# Shaping a minibinder against a beta-galactosidase domain

We begin with an 87-residue minibinder whose strands lay across its target, the C-terminal domain of a beta-galactosidase from an uncultured Bacteroides species.

Target sequence: DAGLLCIARHYEGEKILGIFNFSEYDKTARIQETDGIYRDMISGDKMEAVNVELPAYGFLYLKRDAAV

Starting binder: MEIFKLKKKGDNYFLFESPDGTWTVEITILPAPGSPDGRLLLIKIRISKKNKIIDDFEIIFDKKKKEILKSKSYLPGARITYVQLLN

In silico complex, binder last:
């Protein structure tokens, strides 16, 4: 598992991805969530949830764009 | 893109904060009760913004099968799924 975990929370049509790097190494979470464009809930930046880079002990919290 | 930074780490505990400190993520990872070889993990995750809970859930994760066997969320009706990692 290399210290990576990716989960999705589904609620009333909303989908949020939690992507976790529990290791001390920078890693790429090789996922293929192509059901829409995602938005980082902290920065507001849009991104595709494909091959997501995470620094050591990184965590991303991404919400699928509500326009879907 | 802003990445949470690890603020505190215990044996079974991680605390992450956003750079400005307004978001926090607490993660607890323990052997699930009754797991004879540590295969099943209880993972509890709480996400807060300015001390308001945004998400709070726990899962029982089978680390060999890479499956979520059971989940619980403070949002009734919410469903938690594993997202397959490609390697």
């Amino acid at each position: 598992d290399a210290g990576l975990l990716c989960i999705a929370r589904h609620y009333e049509g909303e989908k949020i991805l939690g992507i976790f790097n529990f290791s001390e190494y920078d890693k790429t979470a090789r996922i293929q969530e192509t059901d829409g464009i995602y938005r980082d809930m902290i920065s507001g930046d849009k991104m595709e949830a494909v091959n997501v880079e995470l620094p050591a002990y990184g965590f991303l919290y991404l919400k699928r764009d509500a326009a879907v | 893109m802003e990445i949470f930074k690890l603020k505190k780490k215990g044996d079974n505990y991680f605390l992450f904060e956003s750079p400005d400190g307004t978001w926090t993520v607490e993660i607890t990872i323990l052997p699930a009760p009754g797991s004879p070889d540590g295969r099943l993990l209880l993972i509890k995750i709480r996400i807060s913004k300015k001390n308001k809970i945004i998400d709070d859930f726990e899962i029982i994760f089978d680390k060999k099968k890479k499956e979520i066997l059971k989940s619980k969320s403070y949002l009734p009706g919410a469903r938690i799924t594993y997202v397959q990692l490609l390697n």

The binder's seventh strand paired backbone to backbone with target Cys6, Ala8 and His10. Its earlier strands covered target Phe20, Phe22, Tyr57, Phe59 and Tyr61, while its Asp55 formed a salt bridge with target Arg9. All structures and binding effects here were computed, and none has been tested experimentally.

Each variant was built on the best design so far, the working design, and compared with it. Mutations always refer to the binder.

## p.Ile45Val + p.Thr81Val

This variant likely bound more loosely than the starting design, according to the prediction. Shortening Ile45 in the fourth strand cost its contact with target Phe20. Val81 kept the backbone pairing but lacked threonine's hydroxyl for hydrogen bonding to target His10. Either loss could have mattered.

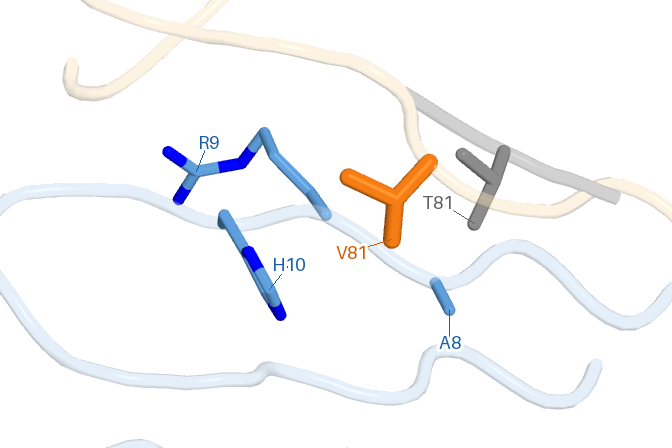
The p.Thr81Val site beside target Ala8, Arg9 and His10, with the old side chain gray, the new one orange and target residues blue. Each close-up shows one of several predicted models, with close polar atoms joined by dashes; some don't hold up in repeat predictions, and the text doesn't count them.

## p.Met1Leu + p.Ile27Ala + p.Leu75Ile

Engineered into the working design, these mutations tightened predicted binding and were carried forward. Leu1 preserved methionine's contacts, while Ile75 let go of target Tyr11. In the third strand, Ala27 kept target Phe22 but released Phe20, which binder Phe16 and Val25 now reached. That repacking may have helped, though no mutation was tested alone.

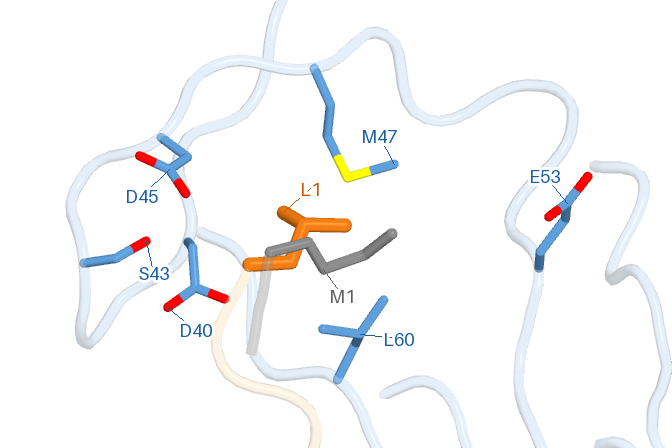
The p.Met1Leu site with target Asp45, Met47 and Leu60.

## p.Phe14Ile + p.Tyr82Thr + p.Leu86Ile

This set underperformed the working design in the models. Ile14 no longer reached target Tyr57, Thr82 left target Leu5, and Ile86 kept its backbone bond to target Arg30 but stopped packing against it. Thinner coverage was a plausible cause.

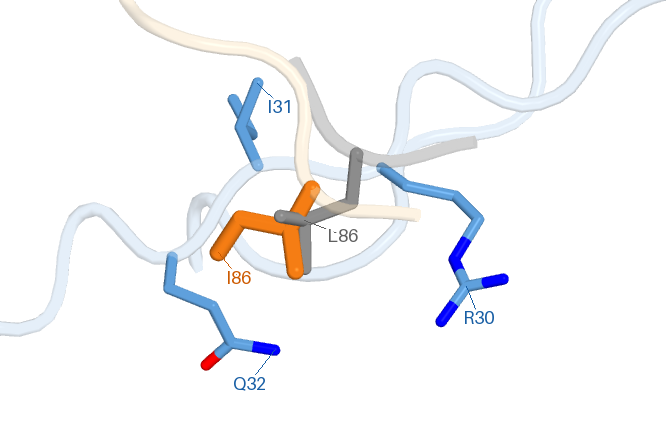
The p.Leu86Ile site with target Arg30, Ile31 and Gln32.

## p.Val25Ser

Here the prediction was tighter binding, and serine joined the working design. Valine, in the third strand, had touched target Phe20 and Phe59; serine touched only Phe59. Meanwhile, binder Trp23 gained target Met41 and binder Ile47 gained target Phe59. Perhaps a smaller residue let its neighbors settle closer.

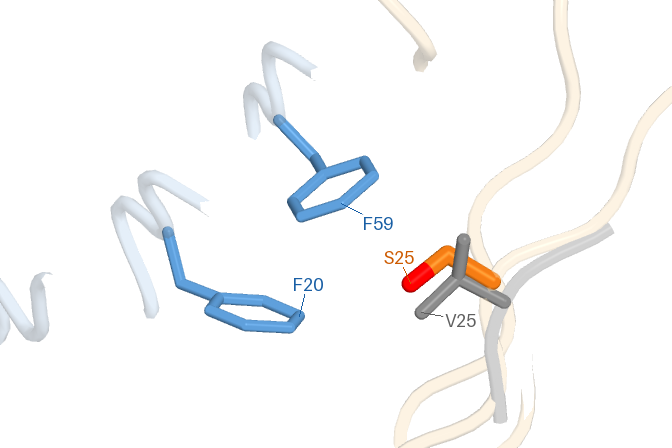
The p.Val25Ser site with target Phe20 and Phe59.

## p.Ile3Ala + p.Ile45Trp + p.Asp55Met

Introduced together, these mutations loosened modeled binding. Trp45 reached more of the target, but neutral Met55 gave up the salt bridge to target Arg9. Ala3 traded target Pro55 for Leu54, and neighboring binder Glu2 lost its hold. The extra packing apparently could not compensate.

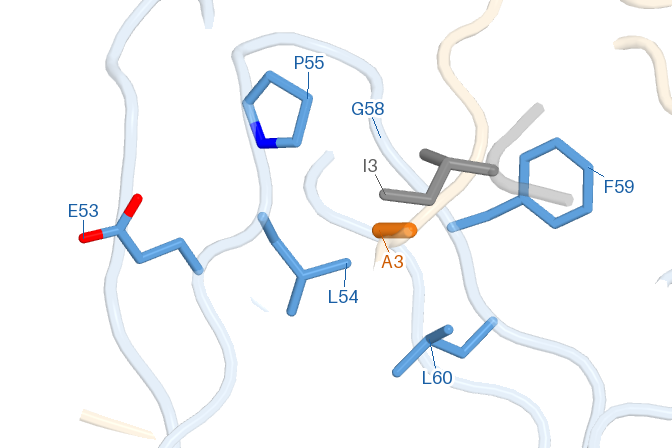
The p.Ile3Ala site with target Leu54, Pro55 and Leu60.

## p.Leu6Ile

Isoleucine ranked below the working design in predicted binding. Like leucine, it packed against target Tyr57 and bonded to its backbone from the first strand. The contacts did not explain the drop.

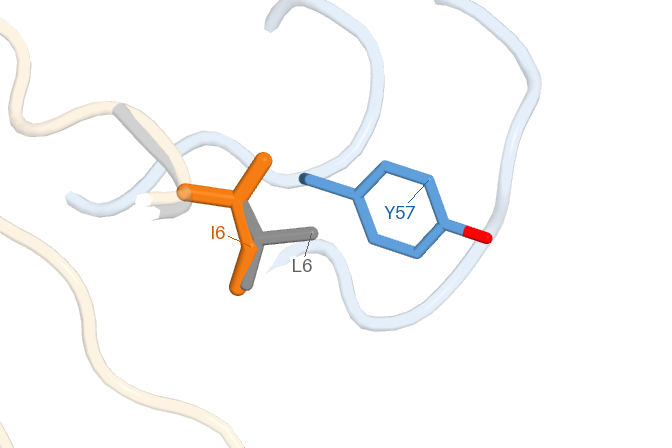
The p.Leu6Ile site with target Tyr57.

## p.Trp23Glu

This variant was expected to bind more loosely. Tryptophan had spanned target Met41, Ile42 and Tyr61 from the third strand, whereas glutamate reached only Ile42. A charged side chain was probably poor cover for this hydrophobic patch.

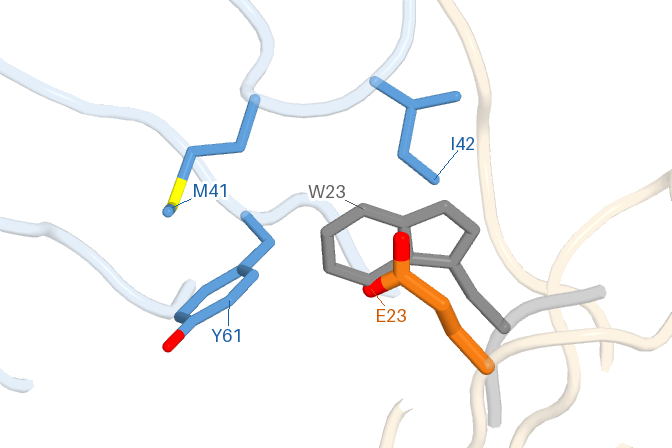
The p.Trp23Glu site with target Met41, Ile42 and Tyr61.

## p.Ile47Lys + p.Arg79Lys

Placed in the working design, these lysines weakened computed binding. Lys47 lost target Phe59 and brought a charge beside target Tyr61. Lys79 kept its backbone bond to target His10 but not arginine's packing there, so even this conservative swap may have contributed.

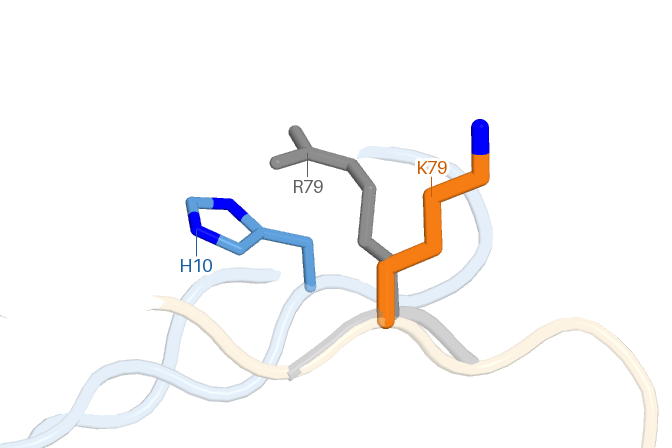
The p.Arg79Lys site with target His10.

## p.Gly77Asp + p.Leu86Asn

This pair outperformed the working design in the prediction and was retained. Near the binder's end, Asn86 kept the backbone bond to target Arg30 and added a hydrogen bond to target Gln32, a natural partner for an amide. Asp77 only grazed target Tyr11, but adjacent binder Pro76 now rested on target Arg9 and Tyr11. Either change might have supplied the gain.

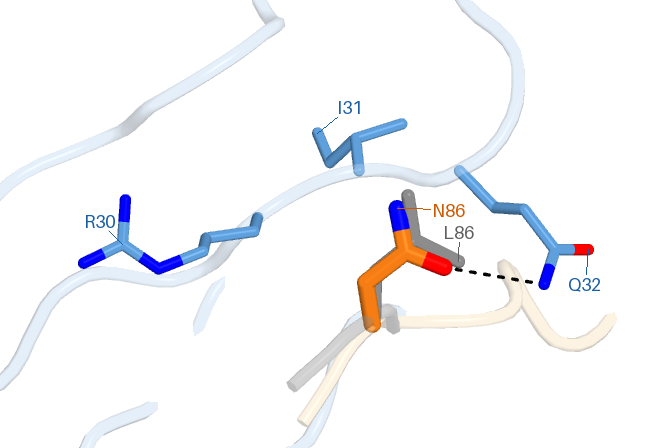
The p.Leu86Asn site with target Arg30, Ile31 and Gln32.

## p.Phe16Met

The model suggested a looser binder. From the second strand, phenylalanine had touched target Phe20, Phe22, Tyr57, Gly58 and Phe59. Methionine lost Phe20 and Gly58, and binder Leu6 lost its backbone bond to target Tyr57. A flat ring seemed to fill this aromatic cluster better than a flexible chain.

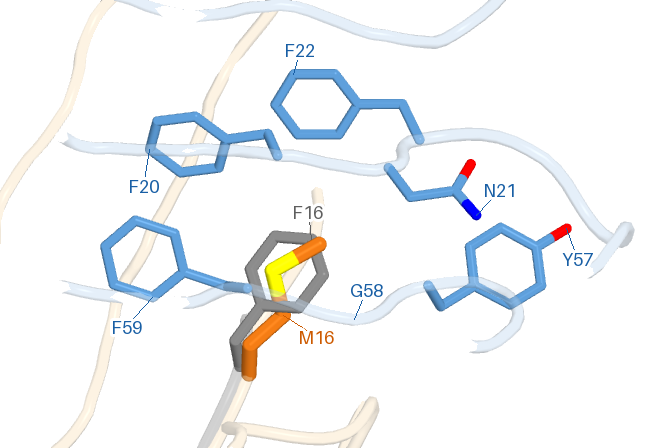
The p.Phe16Met site with target Phe20, Phe22, Tyr57, Gly58 and Phe59.

## p.Thr81Val + p.Tyr82Glu

These seventh-strand mutations sharply loosened predicted binding. Val81 lost its hydrogen bond to target His10, and the backbone pairing with target Ala8 passed to Glu82, suggesting a slipped strand. Glu82 also gave up target Leu5 and sat near target Glu33, where like charges could repel.

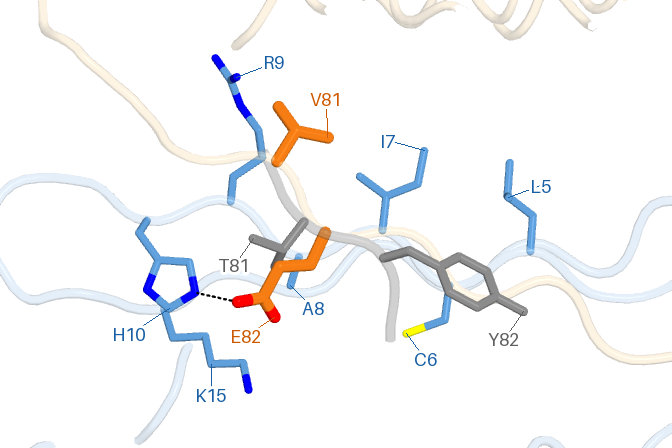
The p.Thr81Val + p.Tyr82Glu sites along target Leu5 through His10.

## p.Trp23Leu + p.Ser25Trp + p.Ile54Val

This set fell far below the working design in the models. Leu23 abandoned the patch around target Ile42, while Trp25 spread across the target's aromatic cluster. Position 54 had hardly touched the target to begin with. The whole binder shifted and lost hydrogen bonds at its N-terminus, possibly displaced by the new bulk at 25.

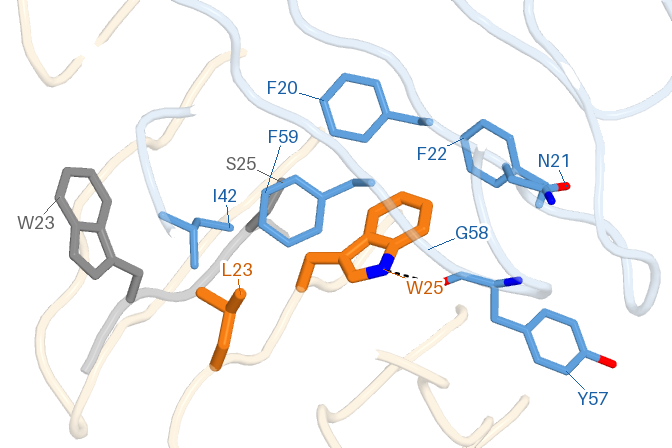
The p.Trp23Leu + p.Ser25Trp sites with target Phe20, Phe22, Ile42, Tyr57 and Phe59.

## p.Phe16Gln + p.Arg79Glu

Predicted binding was much looser. Gln16 bonded to the backbone of target Tyr57 but retained packing only on target Phe59. Glu79 held target His10 by the backbone alone. The new polar bond evidently did not repay those losses.

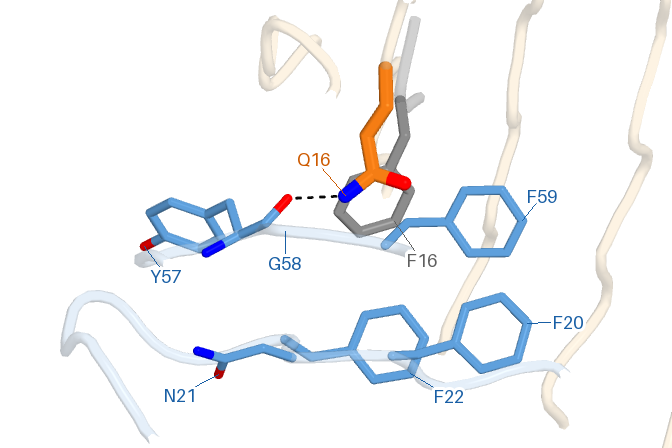
The p.Phe16Gln site with target Phe20, Phe22, Tyr57 and Phe59.

## p.Ser25Tyr + p.Pro76Tyr + p.Val83Met

Built into the working design, these mutations greatly weakened modeled binding. Tyr25 added target Phe20, Tyr76 kept proline's partners, and Met83 extended to target Ile7, Leu17 and Glu33. Yet the binder's N-terminal loop lost packing, so the larger side chains may have disturbed the overall fit.

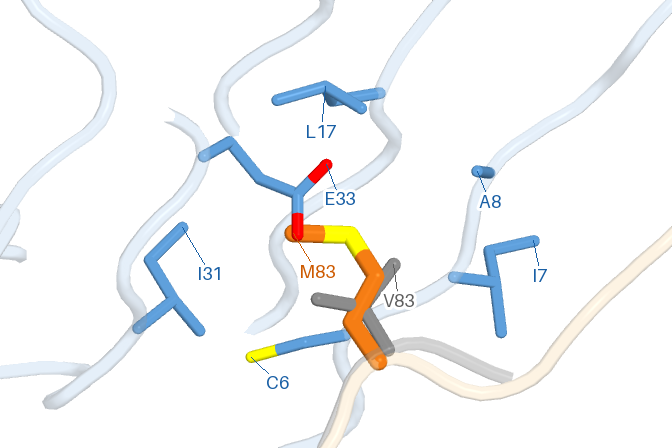
The p.Val83Met site with target Cys6, Ile7, Ala8, Leu17, Ile31 and Glu33.

## p.Phe16Met + p.Thr81Val + p.Asn86Lys

This combination badly underperformed the working design in the prediction. Met16 again lost target Phe20 and Gly58. Val81 lost its bonds to target Ala8 and His10, and Lys86 let go of target Arg30 and Gln32. Weakening separate anchors at once probably compounded the cost.

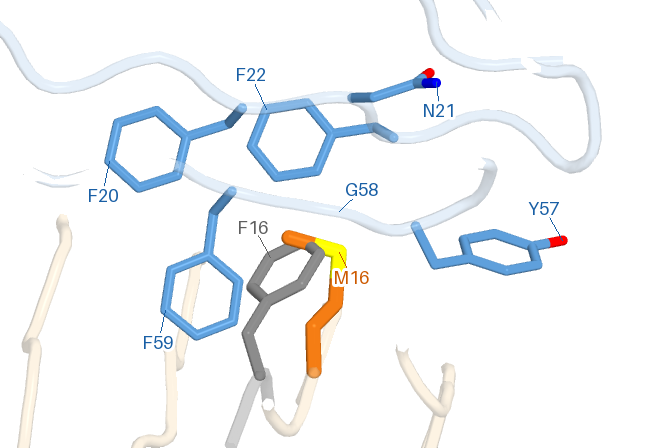
The p.Phe16Met site with target Phe20, Phe22, Tyr57, Gly58 and Phe59.

## p.Ile47Tyr + p.Asp55Tyr + p.Arg79Ser

This variant was expected to bind far more loosely. Tyr47 traded target Phe59 for Met41, and Ser79 kept only the backbone bond to target His10. Tyr55 found hydrogen bonds to the target backbone but surrendered the salt bridge to target Arg9. Again, new contacts seemed unable to replace the old ones.

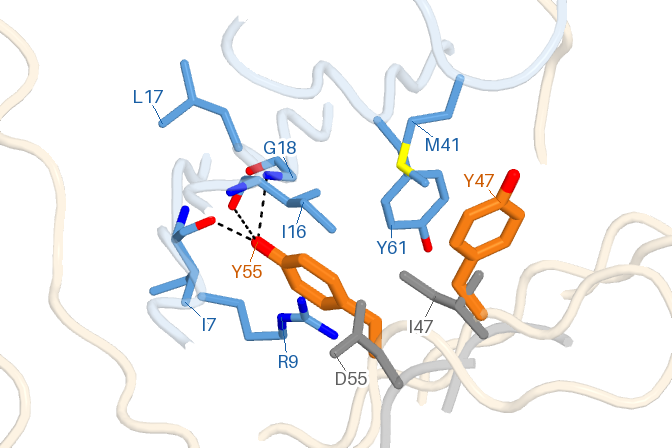
The p.Ile47Tyr + p.Asp55Tyr sites with target Ile7, Arg9, Ile16, Gly18, Met41 and Tyr61.

## The resulting design

The best design carried p.Met1Leu + p.Val25Ser + p.Ile27Ala + p.Leu75Ile + p.Gly77Asp + p.Leu86Asn. Its predicted binding was far better than that of the starting design, and its interface was modeled with confidence.

Final binder: LEIFKLKKKGDNYFLFESPDGTWTSEATILPAPGSPDGRLLLIKIRISKKNKIIDDFEIIFDKKKKEILKSKSYIPDARITYVQLNN

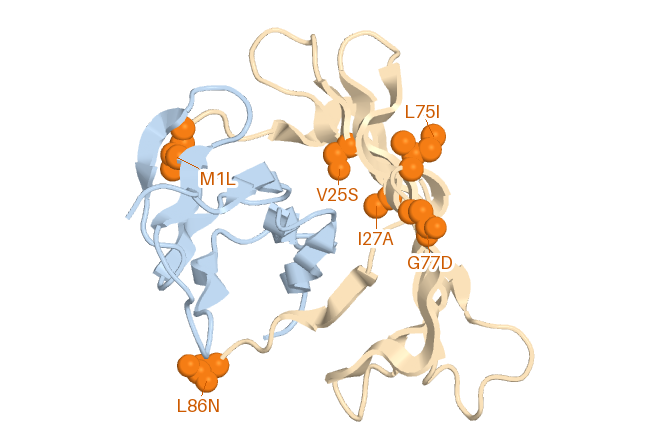
The whole final complex, with the target pale blue, the binder pale orange and side chains that differ from the start as orange spheres.

## What this target wants

So what did the predictions favor? On the target's hydrophobic face, they favored large aromatics at binder positions 16 and 23, with Phe16 in the cluster around target Phe59 and Trp23 over target Met41, Ile42 and Tyr61. They also preferred leucine at binder position 6 and a small serine at 25. Single mutations supported each of these choices.

The remaining evidence came from combined mutations and was less certain. It favored hydrophobic binder Phe14, Ile45 and Ile47, an acidic Asp55 facing target Arg9, and an amide at binder position 86 beside target Gln32. It also favored intact seventh-strand pairing, with binder Arg79 and Thr81 engaging target His10 and a compact valine at binder position 83.

The predictions argued against charges on the hydrophobic face, an acid near target Glu33, and bulk at binder position 25. Side chains that reached more of the target repeatedly came with weaker predicted binding when established anchors were lost alongside them.